# Reading a minibinder's interface with a DUF1934 protein

The starting design was an 82-residue minibinder that laid its second and third helices across the strands of its target, a DUF1934 domain-containing protein. Every structure and change in binding described here came from a computational model, and none was observed in an experiment.

Target sequence: MNLSTIIDQSGQQEKFTFTEEGTFVEMNGKYYLRYIEHQDGQETPVQIKFEDELIRLRRRGNVETNLFLDPTQETIMRYQTEYGMIKIDVLTESLEKDVDVKAPAGHLSVKYQLKQAGQLIGSYQLELQFAA

Starting binder sequence: SVARALEGFLRRLEAVLRRMKRNPGLRIPYQDLQIIATILFIQEAQAVSAASTGDPREIARIVARHRKRYLAILREYHRELQ

The predicted pose of the binder on its target:
């Protein structure tokens, strides 16, 4: 599985690429991709749930997040900080996915923005390709 | 002043990053650190800007400059961990 993320903050762009072994799981007619992300000496379990026209990305490490990417509506992601729970607005600009459950193999292309109280945190472009 | 307060934010960020460098168990993934630090910066910048009576355009320039600075600090921290 190969994942790349391009992050743009204040005109400064960074690209991160991950190559991880993943597990594709079907449960109750729903499809999940699970892998462990390695960054800065941390191991973060990640689960991507594929639902109809949207996805949910959950990261469970020292910082736990649940990202709901839905191109039809703005959604909310919550981050726990020392000042309390912060609500982050998620605007999904585009979402394209193609999953072959029998292979299994697929790809996901998402563009989204994160905002807090009307202020742009950053713009994100996620590209994921997996094959068993 | 706005600039002084944001310099304080940069110093606190650097202190936190030094602790994380020395203590791997305190580290979080860079992408989460980037989001959390940005949230905290936005909150600090909004608070000090609201308390300021200065020119809004100059305040915005100071905030933008300090945002670029803390992002550079985060990138250097991440590079040092590679």
């Amino acid at each position: 599985m190969n994942l790349s993320t391009i992050i743009d903050q204040s005109g400064q762009q960074e690209k991160f690429t991950f190559t991880e072994e993943g597990t594709f799981v079907e449960m109750n007619g729903k499809y999940y991709l699970r892998y462990i992300e390695h960054q800065d000496g941390q191991e973060t379990p990640v689960q991507i749930k594929f639902e109809d026209e949207l996805i949910r990305l959950r990261r469970r490490g020292n910082v736990e997040t649940n990202l709901f990417l839905d191109p039809t509506q703005e959604t909310i992601m919550r981050y726990q900080t020392e000042y309390g729970m912060i609500k982050i607005d998620v605007l999904t600009e585009s979402l394209e996915k193609d999953v072959d459950v029998k292979a299994p193999a697929g790809h996901l292309s998402v563009k989204y923005q994160l905002k807090q109280a009307g202020q742009l945190i950053g713009s994100y472009q996620l590209e994921l390709q997996f094959a068993a | 002043s706005v600039a002084r307060a944001l310099e304080g934010f940069l110093r606190r960020l650097e202190a936190v990053l030094r602790r994380m460098k020395r203590n791997p168990g305190l580290r979080i993934p860079y992408q989460d650190l980037q989001i959390i630090a940005t949230i905290l910066f936005i909150q600090e910048a909004q608070a000090v800007s609201a308390a300021s009576t200065g020119d809004p355009r100059e305040i915005a320039r100071i905030v933008a400059r300090h945002r670029k600075r803390y992002l550079a600090i985060l990138r250097e921290y991440h590079r040092e961990l590679q």

On the binder's second helix, Ile35, Ile36 and Ile39 covered a hydrophobic patch that included target Tyr79, Ile88 and Leu114, while binder Asp32 formed a salt bridge with target Arg59. The preceding loop and the third helix added many polar contacts.

## Valine at 30, aspartate at 31, glycine at 34

The first design put valine in place of Tyr30, aspartate in place of Gln31 and glycine in place of Gln34. These second-helix residues had hydrogen-bonded to target Glu14, Glu37 and Gln39.

The modelled interaction got much weaker. Asp31 paired with target Arg59, but the old side-chain hydrogen bonds vanished, and glycine may also have destabilized the helix.

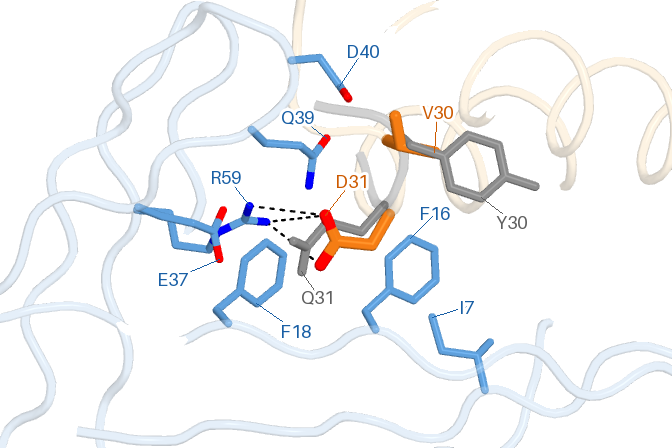
Valine and aspartate (orange) in place of binder Tyr30 and Gln31 (gray), with target Phe16, Gln39 and Arg59 (blue). The close-ups each come from a single predicted structure, whose polar contacts are dashed; some don't hold up in repeat predictions, and the text doesn't count them.

## Glutamine at 68

On the third helix, glutamine went in place of Lys68, which only grazed target Gln12. Predicted binding hardly changed. Glutamine stayed just as peripheral, suggesting that this charge mattered little.

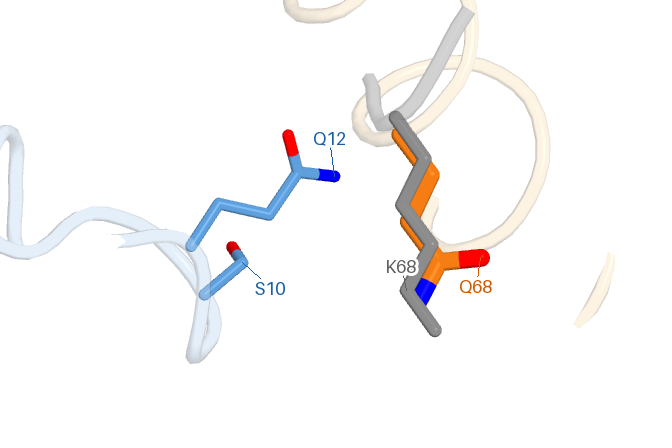
Glutamine in place of Lys68, near target Ser10 and Gln12.

## Valine at 39

Next came valine in place of Ile39, which rested against target Ile86, Ile88 and Ile121.

This was a better predicted binder and became the best design so far. Valine kept those partners and added target Gln116. Being one carbon smaller, it may have let the helix settle more comfortably.

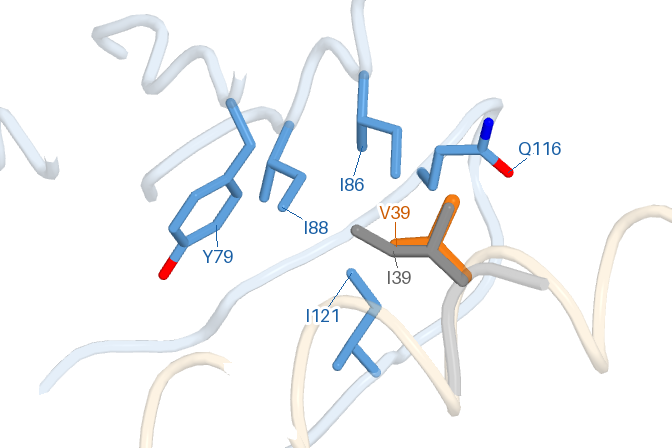
Valine in place of Ile39, with target Ile86, Ile88, Gln116 and Ile121.

## Methionine at 28 and 32, arginine at 36

This design combined methionine in place of Ile28, methionine in place of Asp32 and arginine in place of Ile36. Both isoleucines had touched target Val63, while Asp32 bonded to target Arg59, Thr65 and Tyr79.

The predicted loss was large, and the binder could not be placed reliably on the target. Removing a salt bridge while pushing a charge into a hydrophobic patch is a plausible cause, though no single mutation can be blamed.

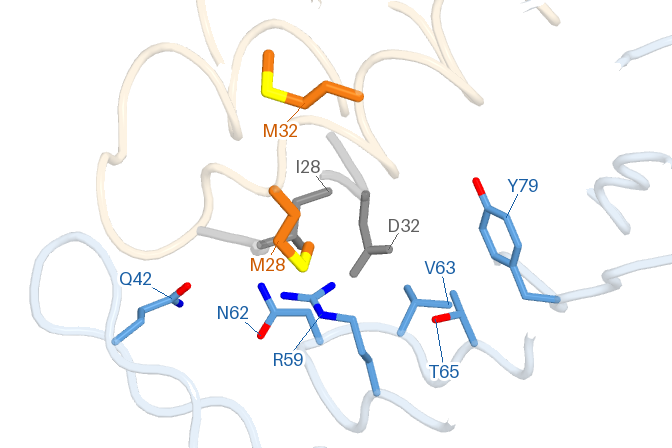
Methionines in place of Ile28 and Asp32, with target Arg59, Val63 and Tyr79.

## Methionine at 46

Further along the second helix, methionine went in place of Gln46, which just reached target Gln119. The modelled interaction held steady. Methionine also made only glancing contact, so the position probably lay too far out to matter.

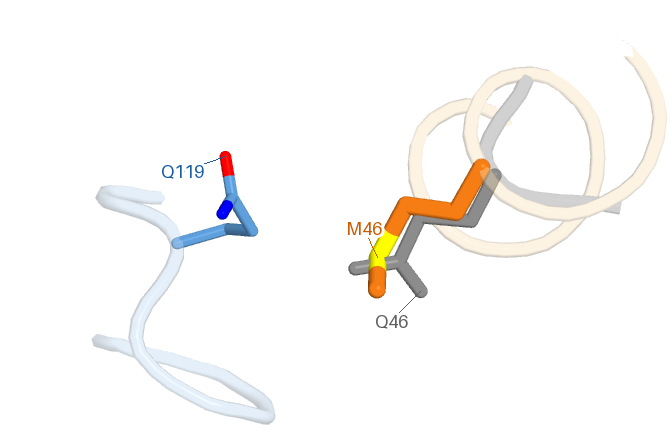
Methionine in place of Gln46, near target Gln119.

## Glutamate at 35 and 75, alanine at 42

Here the mutations were glutamate in place of Ile35, alanine in place of Ile42 and glutamate in place of Arg75. Ile35 had sat on target Tyr79 and Leu114, Ile42 on target Gln119, and Arg75 against target Gln12 and Glu14.

The result was a far poorer predicted binder. Glu35 hydrogen-bonded to target Tyr79 and Tyr124, but probably paid for carrying a charge into oily surroundings. Ala42 nearly lost contact, and Glu75 faced the like charge of target Glu14.

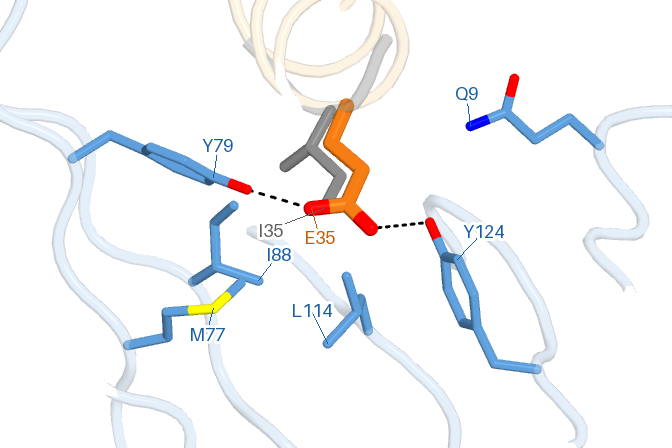
Glutamate in place of Ile35, with target Tyr79, Leu114 and Tyr124.

## Tyrosine at 28, aspartate at 29, isoleucine at 67

The loop took tyrosine in place of Ile28 and aspartate in place of Pro29, and the third helix isoleucine in place of Arg67. Ile28 had touched target Asn62 and Val63, and Pro29 target Thr44 and Arg59. Arg67 had hydrogen-bonded to target Ser10 and the backbone of target Leu120 and Ile121.

This design was expected to be a weaker binder. Asp29 gained a salt bridge to target Arg59, but Ile67 made little contact, and binder Tyr30, Gln31 and Asp32 lost hydrogen bonds. The altered loop may have unsettled the start of the helix.

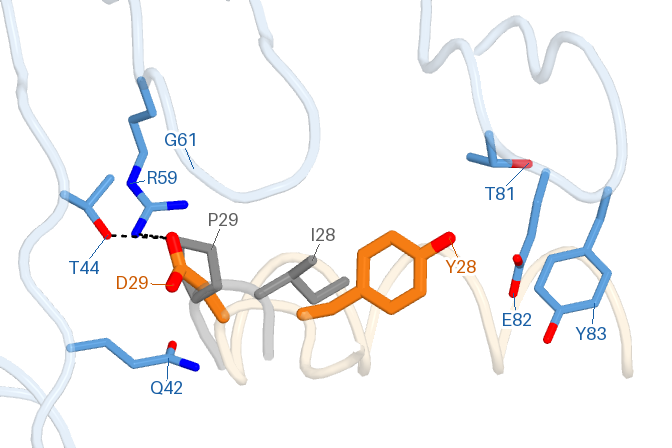
Aspartate in place of Pro29 and tyrosine in place of Ile28, with target Gln42, Thr44 and Arg59.

## Arginine at 78

Arginine went in place of His78, a third-helix residue that touched target Phe16 and Gln39 and hydrogen-bonded to target Asp40.

There was no clear predicted gain or loss. Arginine formed a salt bridge with target Glu14, but binder Gln34 lost its bond to that residue, so the changes may have cancelled out.

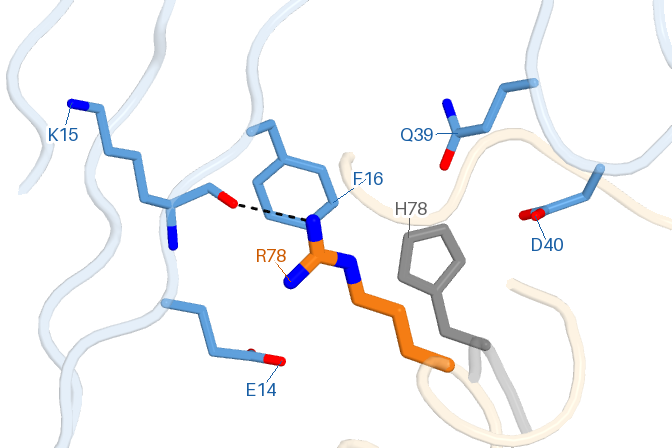
Arginine in place of His78, with target Glu14, Phe16 and Asp40.

## Arginine at 43

This design had arginine in place of Gln43, which brushed target Gln116. Predicted binding stayed level. The longer side chain also skimmed target Met85 and Ile86, apparently too lightly to count.

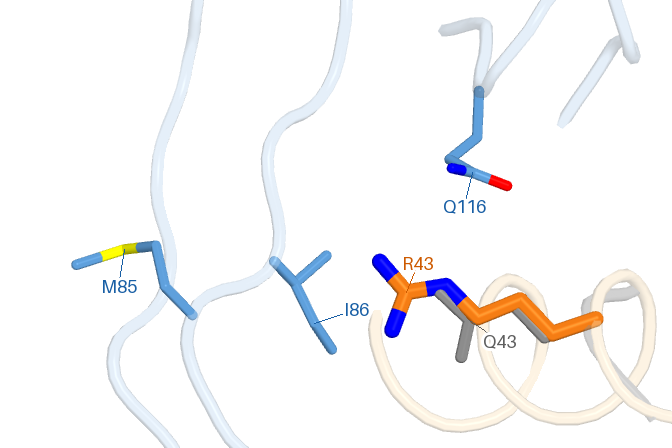
Arginine in place of Gln43, near target Met85, Ile86 and Gln116.

## Leucine at 34, arginine at 43 and 68

Arginine in place of Gln43 returned alongside leucine in place of Gln34 and arginine in place of Lys68. Gln34 had touched target Ile7 and bonded to target Glu14, while Lys68 lay against target Gln12.

The modelled interaction was about as strong as before. Leucine sat against target Ile7 and Gln9, perhaps offsetting the lost hydrogen bond, and both arginines stayed at the margins.

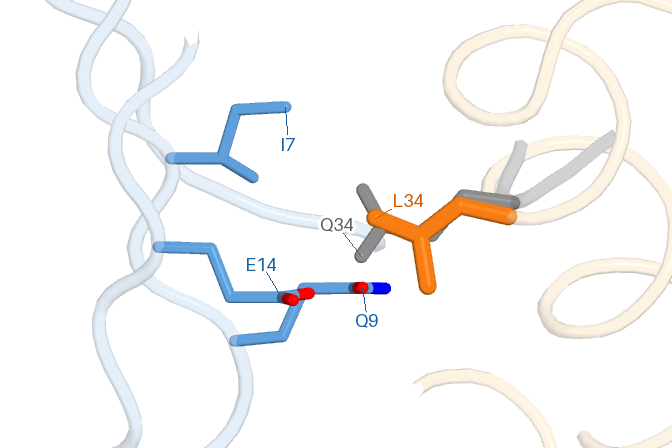
Leucine in place of Gln34, with target Ile7, Gln9 and Glu14.

## Methionine at 35, tyrosine at 38, histidine at 67

Methionine went in place of Ile35, tyrosine in place of Thr38 and histidine in place of Arg67. Ile35 had occupied the hydrophobic patch, Thr38 had met target Gln9 and Ile121, and Arg67 had linked target Ser10, Leu120 and Ile121.

A large predicted loss followed. Met35 reached further, to target Met77 and Ile88, Tyr38 hydrogen-bonded to target Ser10 instead of Gln9, and His67 made little contact. Added bulk at 35 and 38 may have crowded the interface, but neither was tested alone.

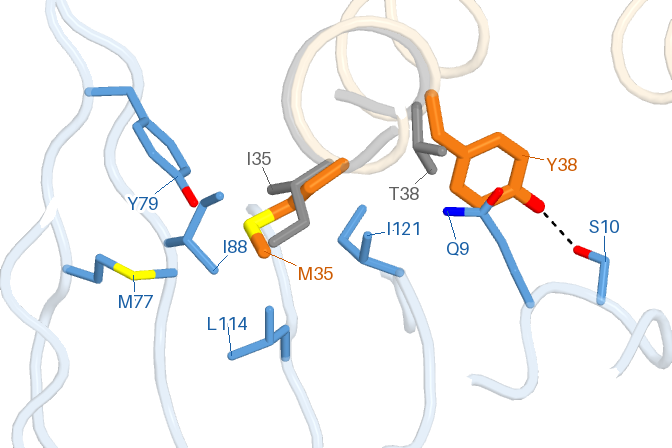
Methionine in place of Ile35 and tyrosine in place of Thr38, with target Gln9, Ser10, Tyr79 and Ile121.

## Methionine at 39

Next was methionine in place of Val39, which nestled among target Ile86, Ile88, Gln116 and Ile121.

The modelled interaction got weaker. Methionine no longer rested on target Ile88 or Ile121, suggesting that a long side chain fitted this spot less well than a compact one.

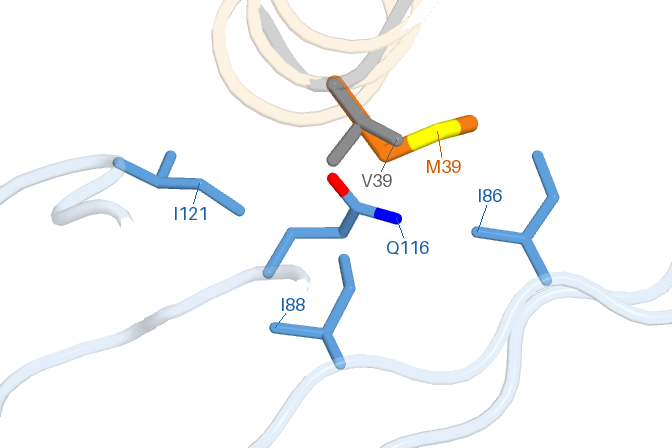
Methionine in place of Val39, with target Ile86, Ile88, Gln116 and Ile121.

## Methionine at 70

On the third helix, methionine went in place of Tyr70, which scarcely reached target Gln9.

This brought a predicted gain, and Met70 joined Val39 in the best design so far. Methionine made equally little contact, so its own contacts do not explain the result. The effect may have been indirect, since binder Thr38 now leaned on target Gln9 and the backbone of binder Tyr30 bonded to target Asp40.

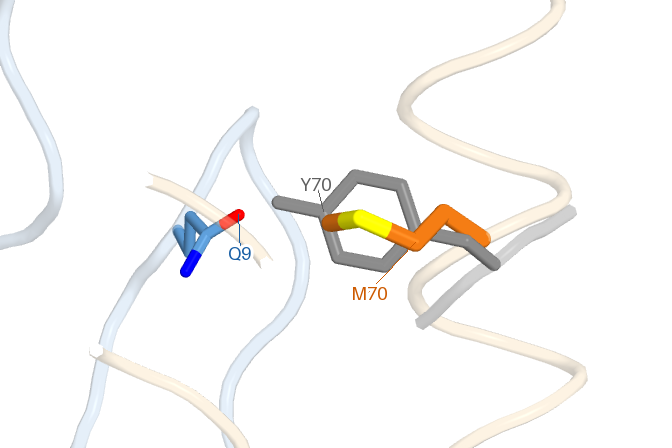
Methionine in place of Tyr70, near target Gln9.

## Phenylalanine at 67

This design put phenylalanine in place of Arg67, which by now hydrogen-bonded to target Gln9, Ser10, Leu120 and Ile121.

It was a poorer predicted binder. The ring lay against target Ser10, and binder Thr38 lost its packing against target Gln9. A bulky aromatic group may have sat awkwardly at this polar spot.

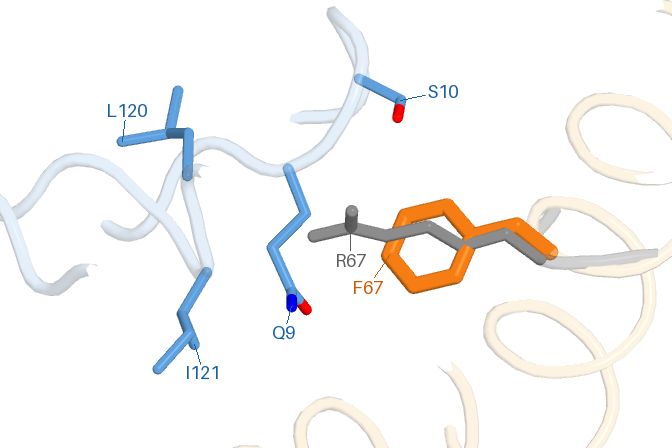
Phenylalanine in place of Arg67, with target Gln9, Ser10, Leu120 and Ile121.

## Valine at 67

Valine then went in place of Arg67, starting from the same network of hydrogen bonds.

Predicted binding was essentially unchanged, although valine only brushed target Gln9 and Ser10. Arginine's bonds therefore seemed dispensable, which points to size or shape as phenylalanine's problem. New bonds from binder Gln34 to target Gln9 and Tyr124 may also have compensated.

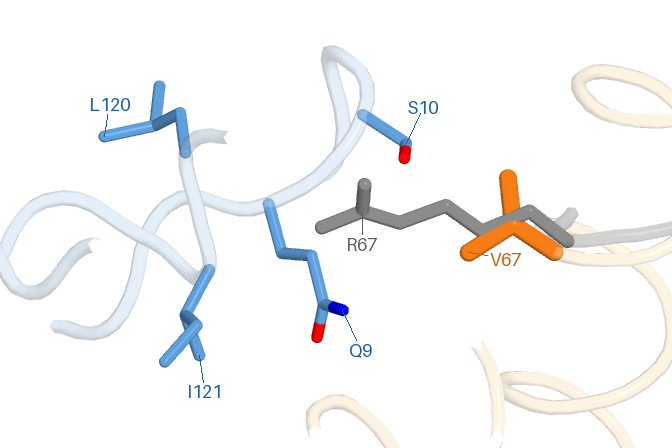
Valine in place of Arg67, with target Gln9, Ser10, Leu120 and Ile121.

## Tyrosine at 31, alanine at 39, serine at 53

This design combined tyrosine in place of Gln31, alanine in place of Val39 and serine in place of Thr53. Gln31 had touched target Phe18 and bonded to target Glu37 and Gln39. Val39 had sat among the target's isoleucines, while Thr53, in a loop, had no lasting target contact.

The modelled interaction got stronger, and all three mutations were kept. Tyr31 lay against target Arg59 and Tyr124 and hydrogen-bonded to target Tyr112, whereas Ala39 made only light contact and Ser53 remained uninvolved. The ring is a tempting explanation, but its contribution was not isolated.

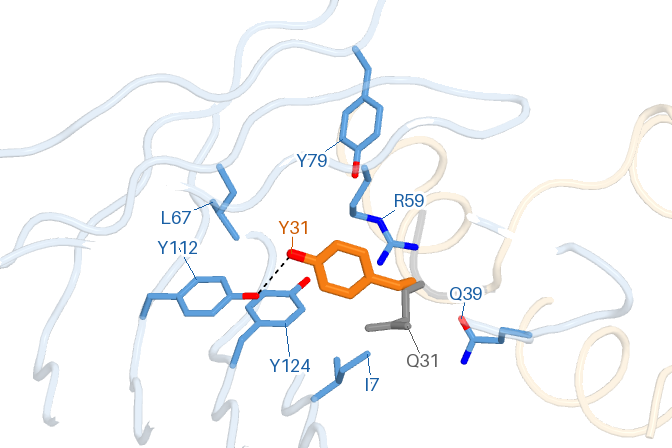
Tyrosine in place of Gln31, with target Gln39, Arg59, Tyr112 and Tyr124.

## What this target wants from a binder

The best design overall carried Tyr31, Ala39, Ser53 and Met70, and was expected to be a far stronger binder than the start.

Its sequence: SVARALEGFLRRLEAVLRRMKRNPGLRIPYYDLQIIATALFIQEAQAVSAASSGDPREIARIVARHRKRMLAILREYHRELQ

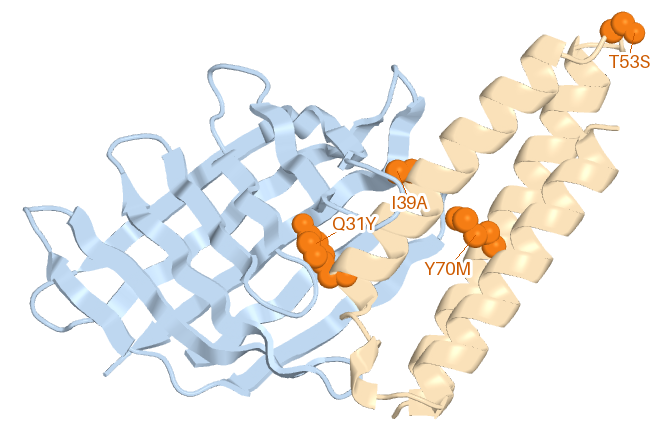
The whole final complex, with the target pale blue, the binder pale orange and side chains that differ from the start as orange spheres.

The predictions favor an interface carried by the binder's second helix. That means hydrophobic side chains at 35 and 36 against target Tyr79, aspartate at 32 facing target Arg59, tyrosines at 30 and 31, and a small polar residue at 38. These preferences rest on contacts and combined mutations. Single mutations support a compact side chain at 39, where valine beat isoleucine and methionine, and methionine over tyrosine at 70.

Binder positions 43, 46, 68 and 78 tolerated the substitutions tried, and 67 accepted arginine or valine. The predictions argue against phenylalanine at 67 and a long side chain at 39. More tentatively, they disfavor charges in the hydrophobic patch, extra bulk at 35 and 38 together, an acid beside target Glu14, and trimming positions 30, 31 and 34 all at once.